User: What is the starting design, and how does it sit on its target?
The target is a bacterial cysteine-rich small domain-containing protein: MGYETWVQEHATAHKKIIDKLLQQGYDKEQIIDYFDFENMKEKESDFCPLYAKNKKCHDMEELNCYLCSCPNFRFNDKGIKKIDNKTQFSYCSIESKDGRQGIYGEKIHQDCSGCTVPHHRAYVQKHFDLDWAKIMQVCKV
The binder is an antibody Fv, with a heavy chain (HC) and a light chain (LC): VH: EVQLQQSGPELEKPGASVKISCMASGYLSNDDTINWVKQSNGKSLEWIGNIFLLQNIIRYNQKFKDKATLTVDKSSSTAYMQLKSLTSEDSAVYYCARGNFYSSGKGVLDYWGQGTSVTVSS VL: DIVMTQSPATLSVTPGDRVSLSCRASQSVSRYLHWYQQKSHESPRLLIKYATESVIPSRFSGSGSGSDFTLSINSVEPEDVGVYYCQNSLGGVLTFGSGTKLEIK

Here is the predicted structure of the unmutated complex.
């Protein structure tokens, strides 16, 4: 499964939750709070595979799932460019110090496992839009 | 800055209906929510319901579900509340008030109309 | 429905006093608690949103979370006379407290 297919499926799941919360009268602050890891694990078990394992994707006391995959992520499933005879498929647009370019055979992918940027509530609040897919439009390069 | 202008005072007989208007200066955006609040005896505040324009979602306080009907005309930037089957208990001041999803919060009433007095004769 | 209980019902003060108005919810409303001021013959005016966020820099500040909330007025002025309401918005249902009337002695 490539990045684009994942993004399309995630956008659908995200929108379904948003539509439900809007029908229930949630405001922006309440929607952001709903996407806290502990609440999402309980209420939306199918949203993330790690919920079934009771695992956070990052070691954070308070982890927000609203901007999962990160608005700074850049990808192209057909490859972006060649670097030393390897094909780069993703990178970080802000070159976060806690991320790295991972090498997997002849492929280079952005490894964000050490980066918490999109999971902080303040970051989510600043970059909020009801339409997750719109936020992530810039990610496909 | 948003200004909400409500229609004038109403004097009605028991059993009648009344329709109160609330016109916003400029335009109502899809991010706006128009709330209606009843004030009885000059003090008691009760939320009647609201309409969120993005998806035209109407929510009512259960107490008022069979009393009030909320509508909006986006082209005139005017919200309406109709009260039916009036009784003396409906005599009150009625406010419209705005919340905005991105700025104040849908349930945070940052701009209020001037109020509309409804008097139902005994 | 969540019941919002305000105390005291009436508070008589001298200009310059520091005062606190209490609001209690019948169950936790997290931080989704807002404060309004209503002067005689006027519409309510938003003072504080989400328990602590001042709308305009002023002598009013809010504190609390969960079920116990306080509106503080640092130094009361004569123009602060009016009724103060708390309001919760948890789950998109709005309920108001009964109000605290602030008077000048």
């Amino acid at each position: 499964m490539g990045y684009e297919t994942w993004v399309q499926e995630h956008a659908t799941a995200h929108k379904k939750i948003i539509d439900k919360l809007l029908q229930q009268g949630y405001d922006k602050e309440q929607i952001i709070d709903y996407f806290d890891f502990e609440n999402m694990k309980e209420k939306e078990s199918d949203f993330c595979p790690l919920y079934a394992k009771n695992k956070k994707c990052h070691d954070m006391e308070e982890l927000n799932c609203y901007l999962c995959s990160c608005p700074n992520f850049r990808f192209n499933d057909k490859g972006i460019k060649k670097i030393d005879n390897k094909t780069q498929f993703s990178y970080c647009s802000i070159e976060s110090k806690d991320g790295r370019q991972g090498i997997y055979g002849e492929k280079i992918h952005q490894d964000c496992s050490g980066c918490t940027v999109p999971h902080h509530r303040a970051y989510v609040q600043k970059h909020f839009d009801l339409d997750w897919a719109k936020i992530m439009q810039v990610c496909k390069v | 800055e948003v200004q909400l202008q409500q229609s004038g005072p109403e004097l009605e007989k028991p059993g009648a209906s009344v329709k109160i208007s609330c016109m916003a200066s400029g335009y109502l955006s899809n991010d706006d929510t128009i709330n209606w609040v009843k004030q009885s005896n000059g003090k008691s505040l009760e939320w009647i319901g609201n309409i969120f324009l993005l998806q035209n979602i109407i929510r009512y306080n259960q107490k008022f579900k069979d009393k009030a009907t909320l509508t909006v005309d986006k082209s005139s930037s005017t919200a309406y509340m109709q009260l039916k089957s009036l009784t003396s208990e409906d005599s009150a001041v009625y406010y419209c008030a705005r919340g905005n999803f991105y700025s104040s919060g849908k349930g945070v009433l940052d701009y209020w109309g001037q109020g509309t007095s409804v008097t139902v004769s005994s | 429905d969540i019941v919002m209980t305000q105390s005291p019902a009436t508070l008589s003060v001298t200009p310059g006093d520091r005062v606190s108005l209490s609001c209690r919810a019948s169950q936790s409303v997290s931080r989704y608690l807002h404060w309004y001021q209503q002067k005689s013959h006027e519409s309510p005016r938003l003072l504080i949103k989400y328990a602590t966020e001042s709308v305009i820099p002023s002598r009013f500040s809010g504190s609390g979370s969960g079920s116990d909330f306080t509106l503080s007025i640092n130094s009361v002025e004569p123009e602060d006379v009016g009724v103060y309401y708390c309001q919760n918005s948890l789950g998109g249902v709005l309920t108001f407290g009964s109000g605290t009337k602030l008077e000048i002695k």

Advisor: All structures and outcomes here are computed, not measured, with each change judged by how a structure prediction model rates the interface. Numbering is sequential along each chain, not by an antibody scheme.

In CDR-H3, HC Phe101 lies against the target's Leu22, Asp27, Lys28, Ile31, Phe128 and Leu130, with HC Tyr102 and Lys106 alongside. CDR-H2 covers the target's Asp19, Leu22, Gln23 and Gly25. The LC loops meet a polar stretch made of the target's Asp27, Glu29, Gln30 and Asp33.

User: What happens on changing LC arginine 31 to phenylalanine?

Advisor: Predicted binding is much weaker. The arginine forms salt bridges with the target's Glu29 and Asp33, though it also lies near the like-charged Arg121. With phenylalanine, the model cannot place the antibody with confidence. An uncharged ring is probably a poor partner for these acidic residues.

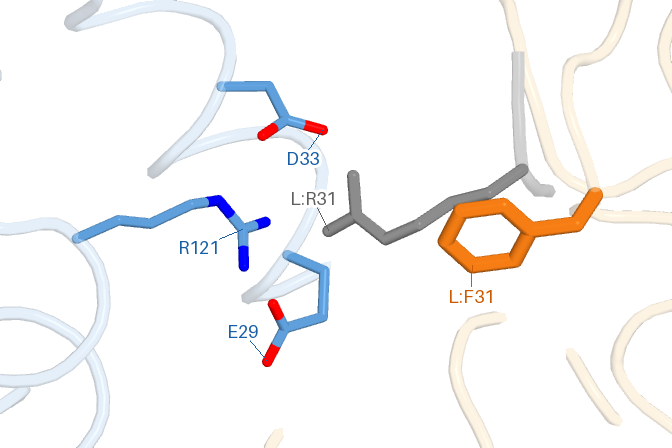
LC arginine 31 to phenylalanine beside the target's Glu29, Asp33 and Arg121, with the old side chain gray, the new one orange and target residues blue. Here and below, any dashes link polar atoms that lie close in one sampled model; a bond that most other predictions lack is treated as absent in the text.

User: And HC glutamine 55 to isoleucine?

Advisor: This design scores below the starting one. Glutamine's hydrogen bond to the target's Asp19 gives way to isoleucine packing against Leu22, which HC Ile57 stops touching. HC Lys106 gains packing on the target's Tyr26. The likely cost is leaving Asp19 without its polar partner.

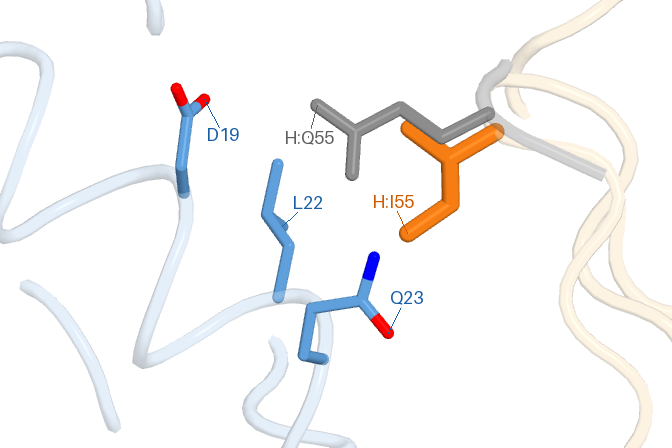
HC glutamine 55 to isoleucine, with the target's Asp19, Leu22 and Gln23.

User: How about HC glycine 105 to valine together with LC leucine 90 to isoleucine?

Advisor: By the model, that design is far less likely to bind. HC Gly105 only grazes the target's Asp27, and LC Leu90 its Gln30, yet the pair of changes leaves no reliable binding mode. Both add branching next to the backbone, which could distort the loops, but their effects cannot be separated here.

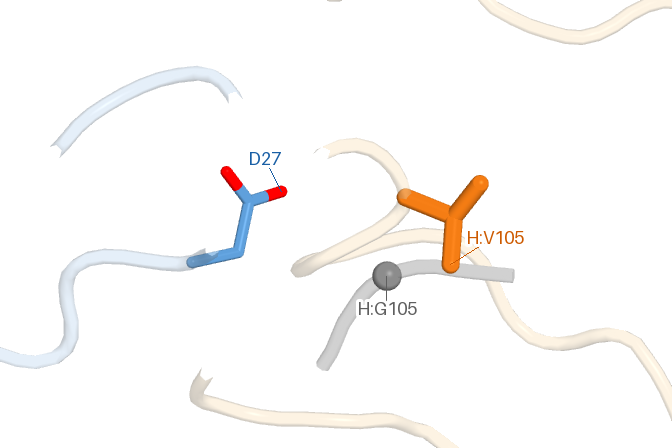
HC glycine 105 to valine near the target's Asp27, with the variant overlaid on the earlier design's pose.

User: What does HC phenylalanine 52 to leucine do?

Advisor: It is expected to reduce affinity sharply. The ring rests on the target's Leu22, and with leucine in its place the antibody's position becomes uncertain. Both side chains are hydrophobic, so the ring's size or flat shape may be what counts.

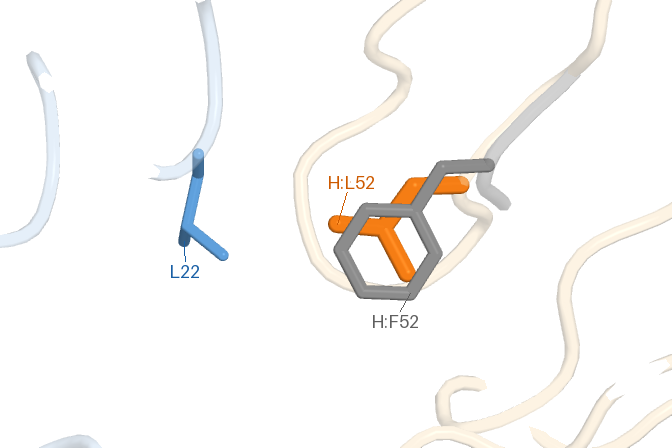
HC phenylalanine 52 to leucine, next to the target's Leu22.

User: What about HC tyrosine 102 to leucine?

Advisor: Predicted binding is greatly reduced. Tyrosine packs against the target's Phe128 and hydrogen-bonds to the backbone of Leu130, whereas the leucine design has no dependable pose. Leucine offers neither an aromatic face nor a hydroxyl, which may explain the drop.

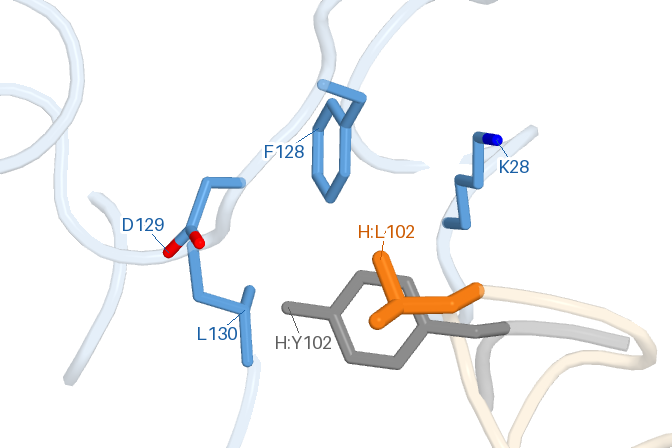
HC tyrosine 102 to leucine, with the target's Lys28, Phe128, Asp129 and Leu130.

User: Suppose the change is HC tyrosine 102 to asparagine, plus LC serine 89 to aspartate?

Advisor: The design scores far below the starting one, and the model settles on no clear placement. Asparagine lacks the ring that meets the target's Phe128. LC Ser89 hydrogen-bonds through its backbone to the target's Gln30, and aspartate there may bring negative charge too near Asp27. Either change could be responsible.

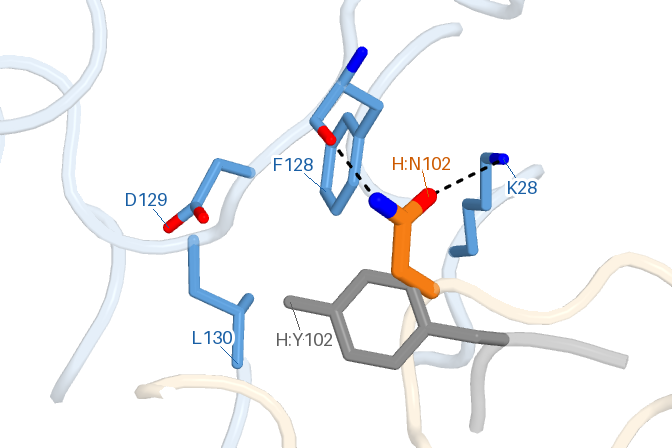
HC tyrosine 102 to asparagine, with the target's Lys28, Phe128, Asp129 and Leu130.

User: And LC leucine 90 to valine?

Advisor: Predicted binding is far weaker, with no trustworthy pose. Leucine's faint touch on the target's Gln30 does not explain that. It may instead shape CDR-L3, where its neighbors LC Ser89 and Gly91 use their backbones to hydrogen-bond to Gln30.

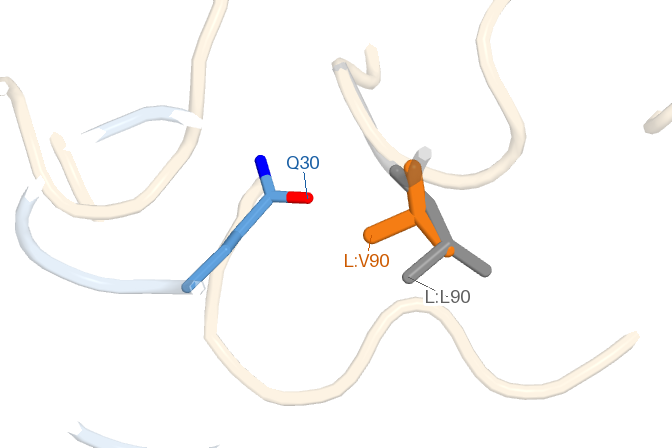
LC leucine 90 to valine near the target's Gln30, with the variant overlaid on the earlier design's pose.

User: How does HC tyrosine 102 to lysine fare with LC glycine 91 to arginine?

Advisor: Predicted binding is reduced. The pose becomes uncertain, so neither tyrosine's contacts with the target's Phe128 and Leu130 nor glycine's backbone bond to Gln30 can be counted on. Losing the ring could be the cause, as could crowding a long side chain into a glycine's place.

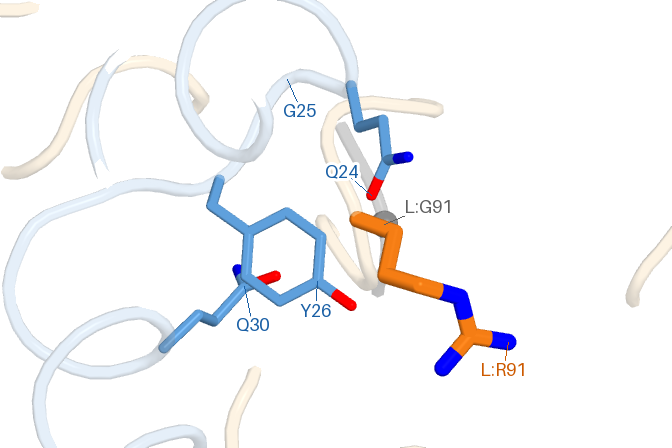
LC glycine 91 to arginine, with the target's Gln24, Gly25, Tyr26 and Gln30.

User: What comes of HC phenylalanine 101 to asparagine with LC serine 89 to glutamine?

Advisor: The model finds this design much less likely to bind and gives it no firm placement. Small, polar asparagine seems ill suited to replace a ring nestled among the target's Leu22, Ile31, Phe128 and Leu130. Glutamine might also disturb the LC backbone bond to the target's Gln30, so the blame cannot be assigned.

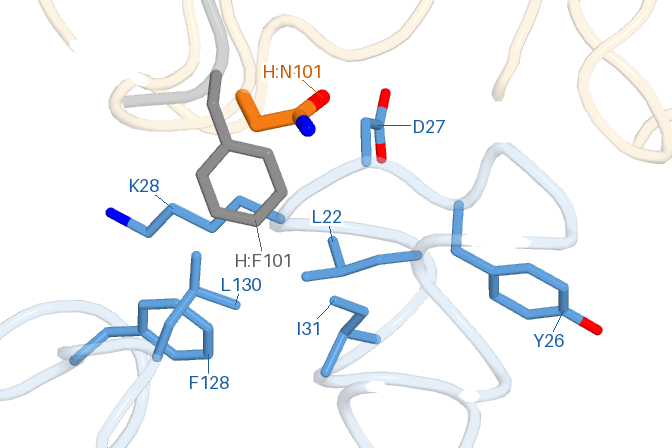
HC phenylalanine 101 to asparagine, with the variant overlaid on the earlier design's pose among target residues including Leu22, Ile31, Phe128 and Leu130.

User: And HC glutamine 55 to lysine?

Advisor: Predicted binding is improved, making this the best design so far. The hydrogen bond to the target's Asp19 becomes a salt bridge, which apparently outweighs having the target's positive Lys15 nearby. Together with the isoleucine result, this suggests the position is best used to partner Asp19. The lysine is carried forward.

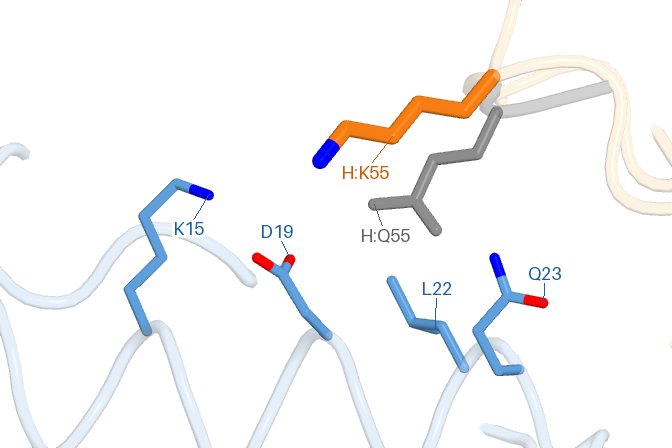
HC glutamine 55 to lysine, with the target's Lys15, Asp19, Leu22 and Gln23.

User: On that design, what does LC serine 30 to asparagine do?

Advisor: Predicted binding is essentially unchanged. Serine has no lasting contact with the target, and asparagine only brushes its Asp33, probably too lightly to matter. Serine stays.

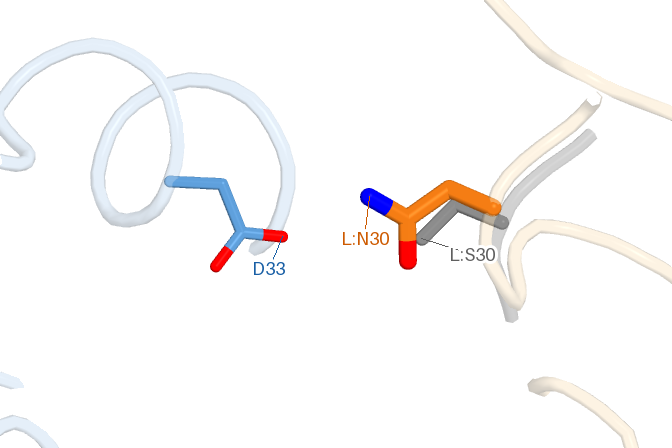
LC serine 30 to asparagine, near the target's Asp33.

User: What about HC glycine 99 to serine with LC serine 89 to asparagine?

Advisor: The pair scores above the best design so far, and both changes are kept. LC Asn89 retains the backbone bond to the target's Gln30 and adds a hydrogen bond to Asp27, against which LC Tyr50 now packs too. A short, neutral amide plausibly suits that carboxylate. HC residue 99 makes no persistent target contact before or after, but serine could influence the loop, so neither change gets sole credit.

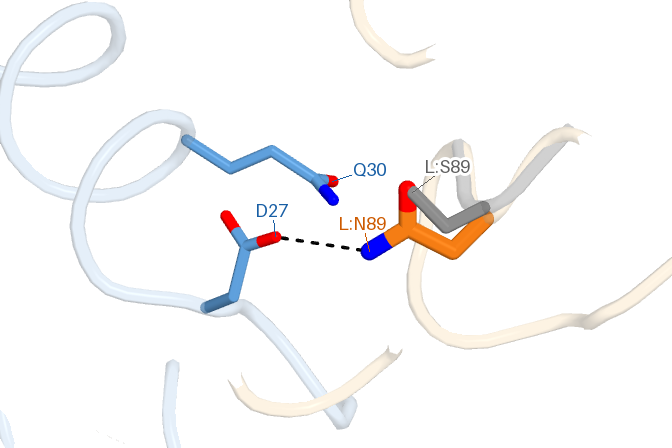
LC serine 89 to asparagine, with the target's Asp27 and Gln30.

User: And LC leucine 90 to histidine?

Advisor: Predicted binding is weaker than for the best design so far, so leucine remains. Histidine loses even the light contact with the target's Gln30. LC Asn89 also gives up its hydrogen bond to the target's Asp27, and LC Gly91 its backbone bond to Gln30. As with valine, this fits the idea that leucine holds its neighbors in position.

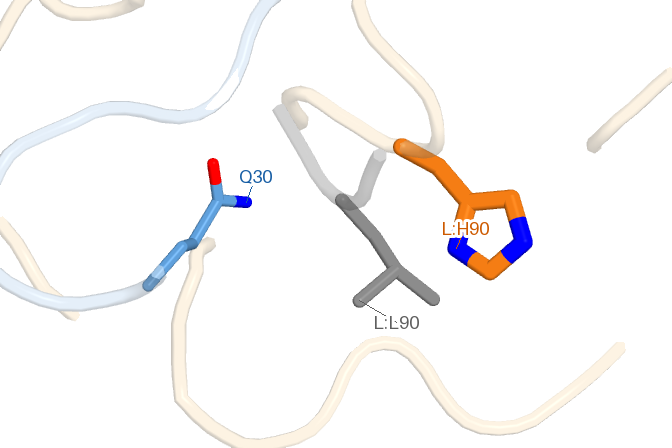
LC leucine 90 to histidine, near the target's Gln30.

User: What happens with HC lysine 106 to glutamate?

Advisor: It is expected to enhance affinity, and this becomes the best design so far. Lysine and glutamate both pack against the target's Asp27, so the contacts do not explain the gain. Charge alone would argue against placing glutamate beside aspartate.

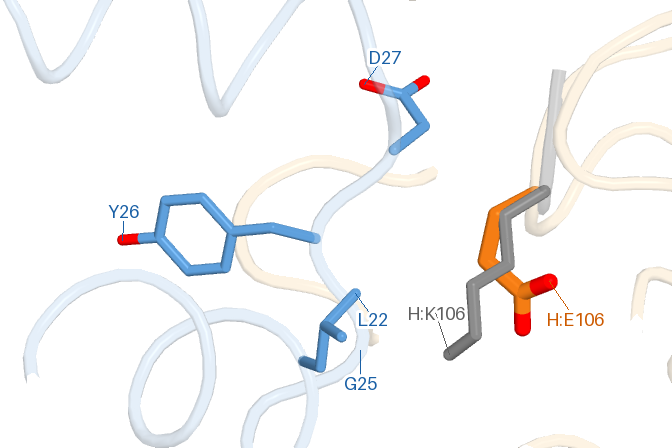
HC lysine 106 to glutamate, with the target's Leu22, Gly25, Tyr26 and Asp27.

User: And LC glycine 92 to threonine?

Advisor: That design scores far below the best so far, and the change is dropped. Glycine skims the target's Gln24, Gly25 and Gln30. Threonine makes no stable target contact, and LC Gly91 loses its backbone bond to Gln30. The loop may need glycine's small size or flexibility to lie this close.

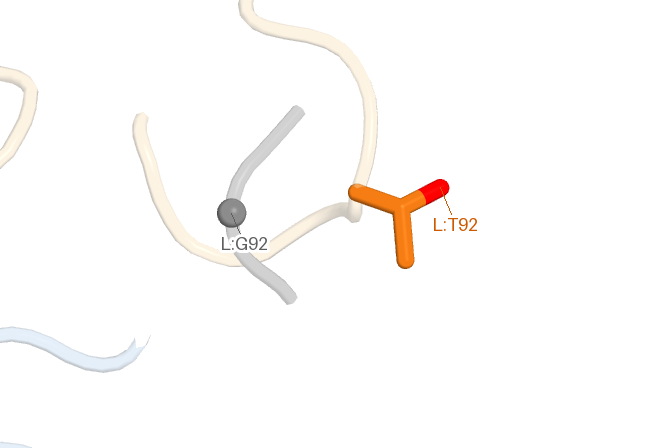
LC glycine 92 to threonine, with the old binder overlaid on the new pose and no target residue near enough to draw.

User: Which design is best overall?

Advisor: The one combining HC glutamine 55 to lysine, glycine 99 to serine and lysine 106 to glutamate with LC serine 89 to asparagine. Its predicted binding is much stronger than the starting design's, and its interface is modelled with confidence.
Its sequence is: VH: EVQLQQSGPELEKPGASVKISCMASGYLSNDDTINWVKQSNGKSLEWIGNIFLLKNIIRYNQKFKDKATLTVDKSSSTAYMQLKSLTSEDSAVYYCARSNFYSSGEGVLDYWGQGTSVTVSS VL: DIVMTQSPATLSVTPGDRVSLSCRASQSVSRYLHWYQQKSHESPRLLIKYATESVIPSRFSGSGSGSDFTLSINSVEPEDVGVYYCQNNLGGVLTFGSGTKLEIK

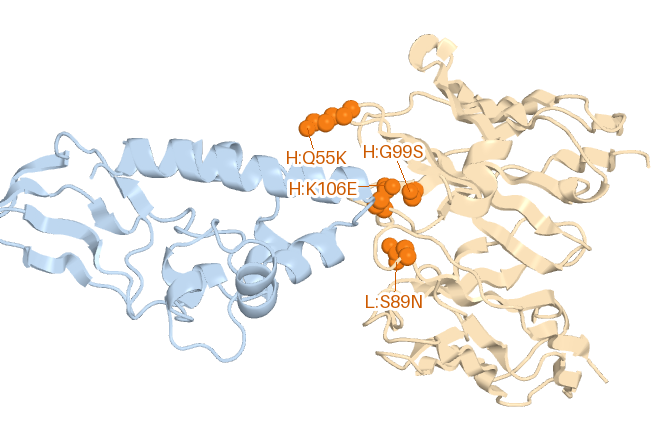
The final complex, with the target pale blue, the binder pale orange and side chains that differ from the start as orange spheres.

User: So what does this target want from a binder?

Advisor: The predictions favor aromatic rings at HC 101, in the target's hydrophobic patch around Leu22, Ile31 and Leu130, and at HC 102, against its Phe128. The polar surface is best met by HC Lys55 for Asp19, LC Tyr50 and Asn89 for Asp27, and LC Tyr32 for Asp33, although Asn89 is only seen together with HC Ser99. The backbones of LC Asn89 and Gly91 hold the target's Gln30, apparently helped by leucine at LC 90 and glycine at LC 92. Glutamate is favored over lysine at HC 106, for unclear reasons.

The predictions also favor keeping HC Phe52 and LC Arg31, even though the final model no longer shows the former's packing or the latter's salt bridges. They argue against removing the HC rings, putting hydrophobic side chains opposite the target's acidic residues, and altering the residues that appear to shape CDR-L3, however lightly those touch the target.